User: What surface does this minibinder cover on its target, a DUF5872 domain-containing protein from a viral metagenome?

Target: MPSRHTRKNTPWKGWNKQVPGTHQKTLMLKRCGKKCFLGSNKSFPICKKNTCTVSKKGVYAAYVRSRQYSSKGRKYKTIASKSRKMLLKM

Starting binder: QELDVSSPRYRRFLREEYLILEMFIEFAEEAFGDPDADPEDRRRLRYLERIFRRIERDFKQGRFTRRWAQNLWDLMLSLIRLFQRADDDDDDD

Here is the predicted structure of the unmutated complex.
């Protein structure tokens, strides 16, 4: 089988399976508070679904998306800054 | 040399961005640097690593010019695209 799979450990690998869905985000905002969301309106979740545990993979994903969208608004620059500072501490 | 890159706040921002880039380079070397990795991905990584070494040299010497900042941004985007292309290919398995 293809050897190309051997080193595909991207910074956010596996995060798509841990990201909360819409209903879970509402419950997590109530239980965990805003620490699990880097953006407004439950956007840019960084905690694993059904937990209040911040995931480094989630923070990487938030950084990448916000960095790519930085030209589209100040809110994305803010989210990129928050996620960058978290990554450097973790 | 521009006023933006001379500001202490902007230089701190650039230093932090450089440290993130360094982390992404390490991930990329682990992901695509193995002899068993896709040859095209490995070639792209080696090209990006050459650019990174120039950025690293200027960073260590404290040369935070506007061109350096642009090169840092361009390299970060290129690395993100390399990672995203690999993710898309992996999903097709």

Model: Its first and third helices cover a helical patch bearing Tyr60, Tyr63, Val64, Arg67, Arg84 and Leu88, plus a loop around Pro11. All structures and binding changes here are predictions, not measurements. Each mutant is compared with the best design so far, the baseline.

User: Does the L77K mutant hold onto the target as well as before?

Model: Yes, and even better, the prediction says. In helix 3, leucine grazes the target's Gln68, whereas lysine grazes Arg67, which the binder's Met76 now packs against. Such light contacts hardly explain the gain. L77K joins the baseline.

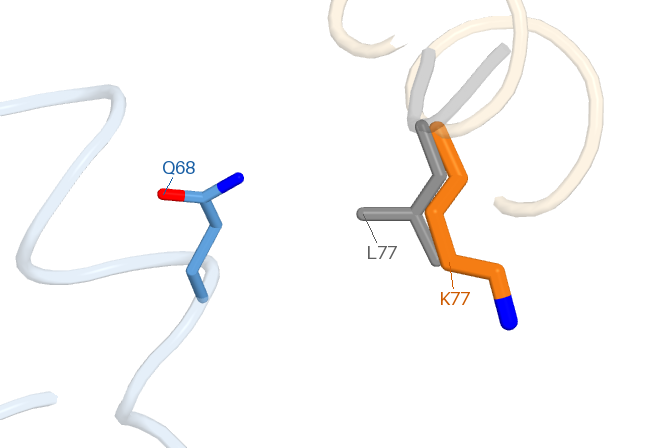
L77K near the target's Gln68, with the old side chain gray, the new one orange and target residues blue. Dashes in these pictures mark polar contacts in a single prediction; the discussion ignores those that don't recur across predictions.

User: Predict the outcome of E17D with D90A on complex formation.

Model: It is predicted to be disfavoured. Like Glu17 in helix 1, aspartate hydrogen-bonds to the target's Tyr63 and forms salt bridges with Arg67 and Arg84. But the binder shifts and loses contacts elsewhere, perhaps to accommodate the shorter side chain. Position 90 makes no steady contact either way.

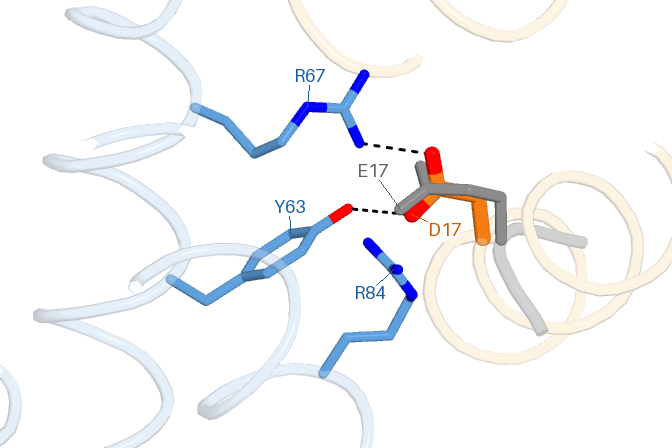
E17D with the target's Tyr63, Arg67 and Arg84.

User: How does binding shift, if at all, with E17I and D91E?

Model: Predicted binding shifts sharply downward, with no reliable docked arrangement. Isoleucine cannot supply Glu17's hydrogen bond or salt bridges. That is the likelier cause, since the binder's Asp91 has no steady partner, though the mutations aren't separated.

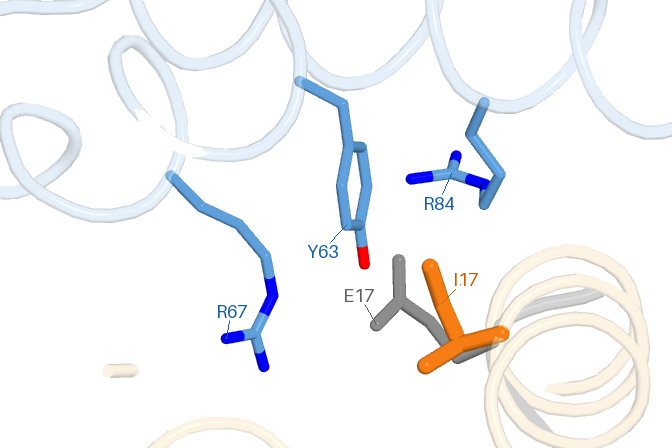
E17I laid onto the earlier pose, with the target's Tyr63, Arg67 and Arg84.

User: Does E17D with F27H cost us anything?

Model: Yes, much predicted binding is lost. Phe27, in helix 1, lies against the target's Thr10, Pro11 and Tyr60, while histidine keeps only Pro11. Asp17 retains its polar contacts, but the binder shifts. E17D fares less badly alongside D90A, suggesting that the smaller, more polar ring adds harm.

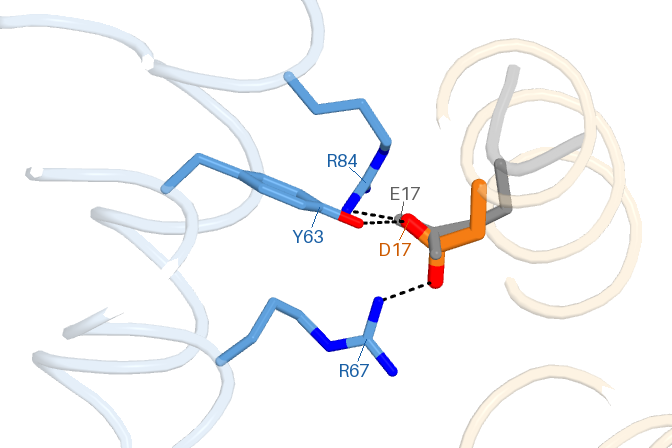
E17D beside the target's Tyr63, Arg67 and Arg84.

User: Evaluate I80K: better binder, worse binder, or equivalent?

Model: A far worse binder in the model. Ile80, in helix 3, rests on the target's Val64, and with lysine no convincing complex emerges. A positive charge probably suits neither that hydrophobic spot nor the nearby Arg67.

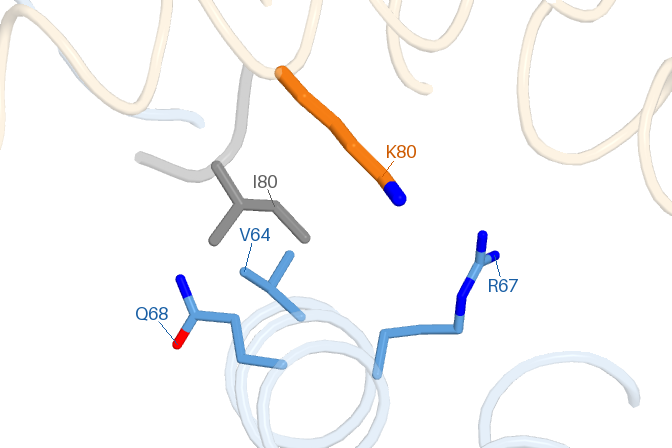
I80K with the target's Val64, Arg67 and Gln68.

User: Does the mutant with F24A and D93E hold on as well?

Model: No, it is predicted to hold on far less well. Phe24, in helix 1, spans the target's Pro11, Tyr60, Tyr63 and Val64, while alanine reaches only Tyr60 and the binder repositions. Position 93 stays without steady contact, so the missing ring is the likely cause.

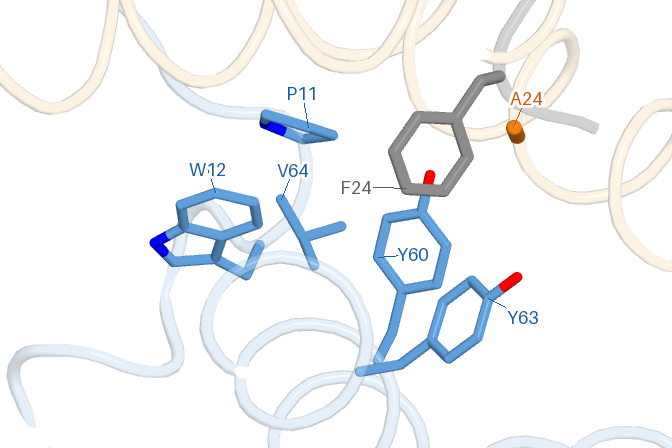
F24A with the target's Pro11, Trp12, Tyr60, Tyr63 and Val64.

User: What does E16L do to complex formation?

Model: It is predicted to be disfavoured. Leucine preserves this helix 1 position's packing on the target's Arg84 and Leu88, but gives up glutamate's salt bridges to Arg84 and Lys85. The charge appears to matter beside these basic residues.

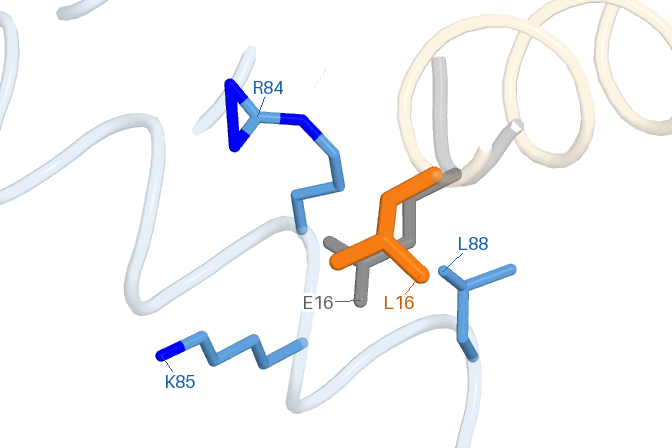
E16L with the target's Arg84, Lys85 and Leu88.

User: Which way does binding shift, if at all, with F13Q and P39Q?

Model: Predicted binding shifts upward. Phe13, in helix 1, packs against the target's Arg84, which glutamine only brushes. Position 39, in helix 2, has no steady contact before or after. The contacts don't explain the gain, and both mutations enter the baseline.

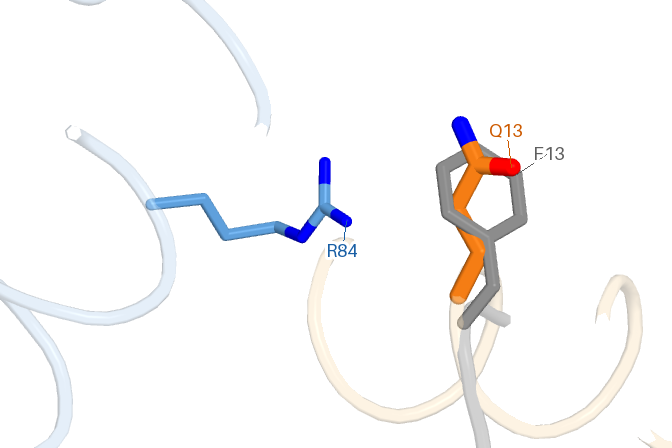
F13Q beside the target's Arg84.

User: Do E17Y and K77N cost us any binding?

Model: Yes, some predicted binding is lost. Tyr17 still leans on the target's Arg84 but lacks glutamate's salt bridge there and its hydrogen bond to Tyr63. Asn77 gains a hydrogen bond to the target's Arg67, which may not make up for losing the acid.

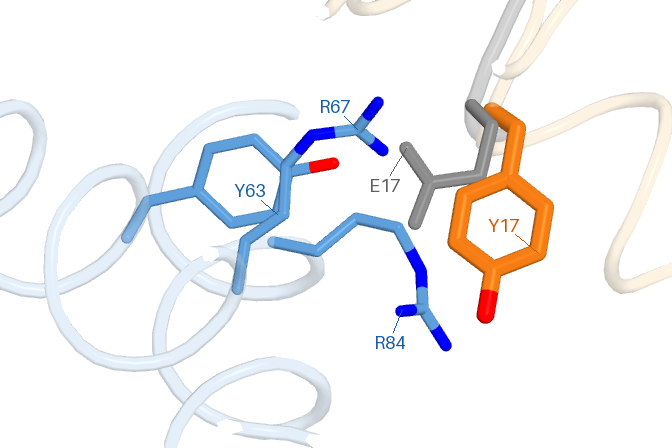
E17Y with the target's Tyr63, Arg67 and Arg84.

User: Evaluate M23K, A31M and K77F together: better, worse, or equivalent?

Model: A better binder, as modelled. In helix 1, Ala31 merely skims the target's Asn9, whereas methionine packs along Lys8, Asn9 and Thr10. Phe77 lies against the target's Arg67 and Gln68, where lysine only grazed Arg67. Lys23 trades methionine's packing on the target's Tyr60 for glancing contacts. Added packing at the edges plausibly helps, though no single mutation can be credited. All three join the baseline.

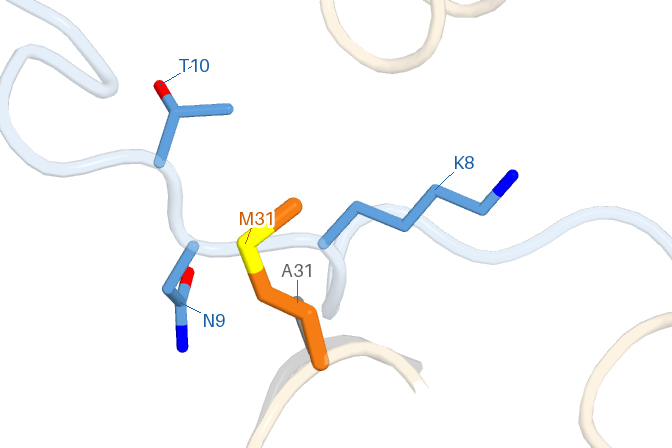
A31M with the target's Lys8, Asn9 and Thr10.

User: Does the I20D mutant hold on as well?

Model: No, its predicted hold is far weaker, with no dependable pose. Ile20, in helix 1, nestles among the target's Tyr63, Arg84, Leu87 and Leu88. Burying a charge in that largely hydrophobic pocket is probably costly, even beside an arginine.

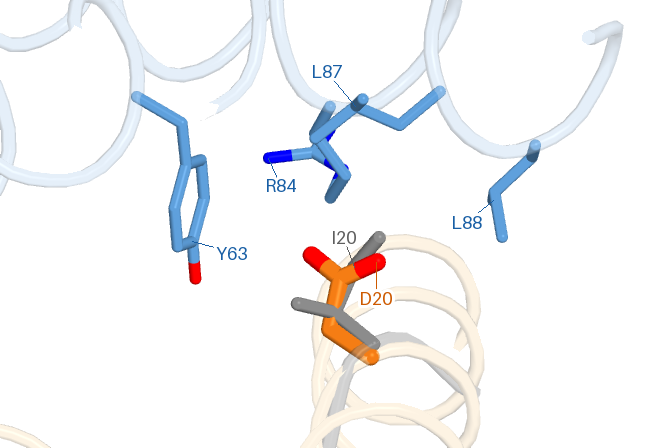
I20D laid onto the earlier pose, with the target's Tyr63, Arg84, Leu87 and Leu88.

User: Predict how F27W, I80L and F83W affect complex formation.

Model: It is predicted to be strongly disfavoured, leaving no trustworthy pose. Phe27 and helix 3's Phe83 both meet the target's loop at Pro11, while Ile80 covers Val64. Bulkier rings or a differently branched chain may spoil that fit, but their effects can't be separated.

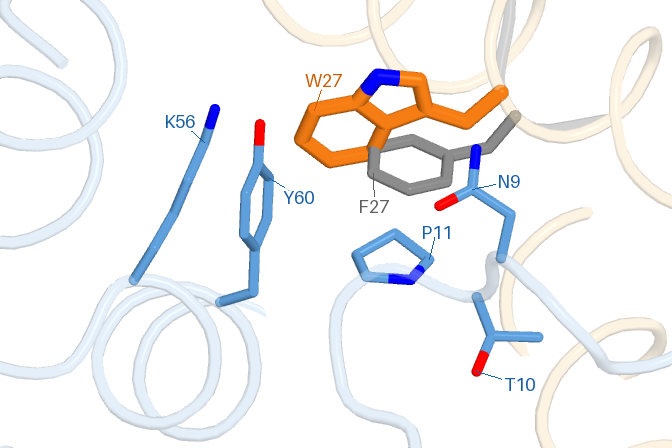
F27W with the target's Asn9, Thr10, Pro11, Lys56 and Tyr60.

User: Can you tell me how binding shifts with F24Y?

Model: It shifts steeply downward in the prediction, and the complex becomes uncertain. Phe24 sits against the target's Pro11, Tyr60 and Tyr63. Tyrosine adds just a hydroxyl, so the site seems to lack room or a partner for it.

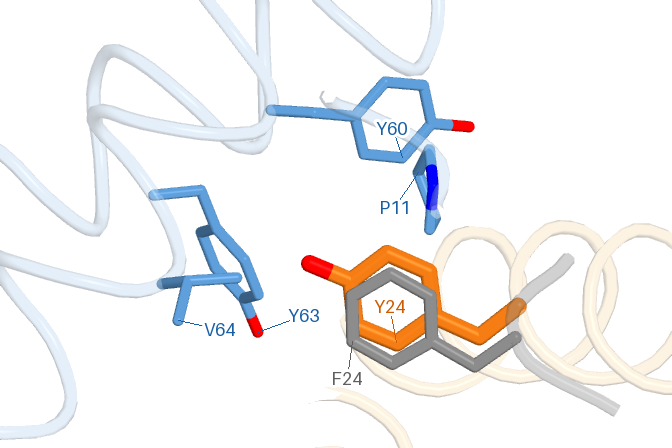
F24Y with the target's Pro11, Tyr60, Tyr63 and Val64.

User: Does W73N cost us anything?

Model: No real cost; predicted binding holds. In helix 3, tryptophan packs against the target's Arg67, and asparagine hydrogen-bonds to it instead, apparently an even trade. The baseline keeps Trp73.

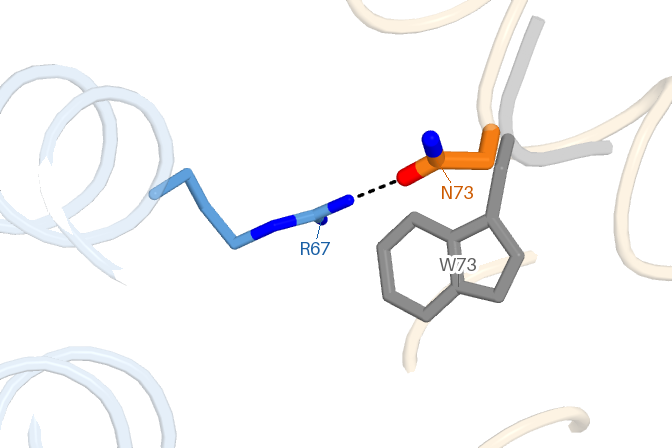
W73N beside the target's Arg67.

User: Is E17H with K23A better, worse, or equivalent?

Model: Far worse by prediction, with no credible placement. Histidine lacks the negative charge that pairs Glu17 with the target's Arg67 and Arg84. Lys23 only brushes the target's Tyr60, Leu87 and Leu88, so position 17 is the stronger suspect.

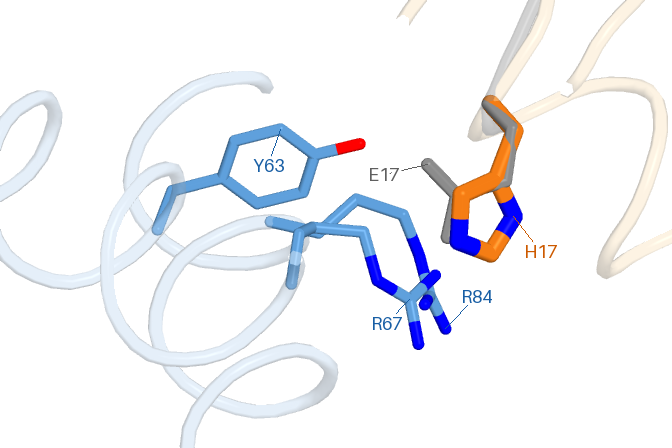
E17H laid onto the earlier pose, with the target's Tyr63, Arg67 and Arg84.

User: Does the mutant with I20Q and Q84V hold on as well?

Model: No, it is expected to hold on much less well, and its position is unresolved. Glutamine brings a polar group into Ile20's hydrophobic pocket. Valine cannot make the hydrogen bond from helix 3's Gln84 to the target's Gln68. Either could contribute.

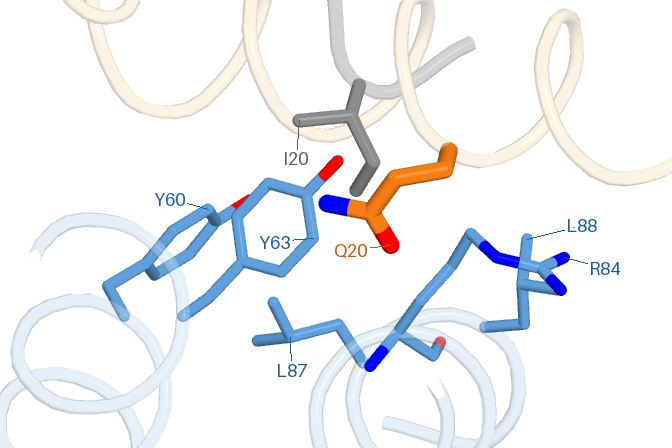
I20Q with the target's Tyr60, Tyr63, Arg84, Leu87 and Leu88.

User: Which design is best overall?

Model: The one carrying F13Q, M23K, A31M, P39Q and L77F, predicted to bind far better than the start: QELDVSSPRYRRQLREEYLILEKFIEFAEEMFGDPDADQEDRRRLRYLERIFRRIERDFKQGRFTRRWAQNLWDLMFSLIRLFQRADDDDDDD

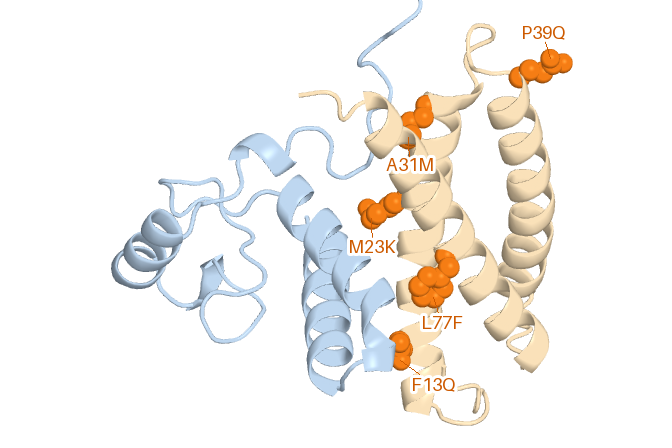
The final complex, with the target pale blue, the binder pale orange and side chains that differ from the start as orange spheres.

User: What does this target want from a binder?

Model: The predictions favor a closely fitted hydrophobic centre: the binder's Ile20 against the target's Tyr63, Leu87 and Leu88, Phe24 against Tyr60 and Tyr63, and Ile80 on Val64. The binder's Phe27 and Phe83 cover the Pro11 loop, though neither is changed alone.

They also favor glutamates at binder positions 16 and 17, facing the target's Arg67, Arg84 and Lys85. Every mutant replacing Glu17 fares worse, although each carries another mutation. The binder's edges look more accommodating: position 73 accepts asparagine, and Met31 and Phe77 add packing within an improved combination.

For predicted binding, avoid charges at 20 and 80, shrinking Phe24 or adding a hydroxyl to it, and removing either glutamate.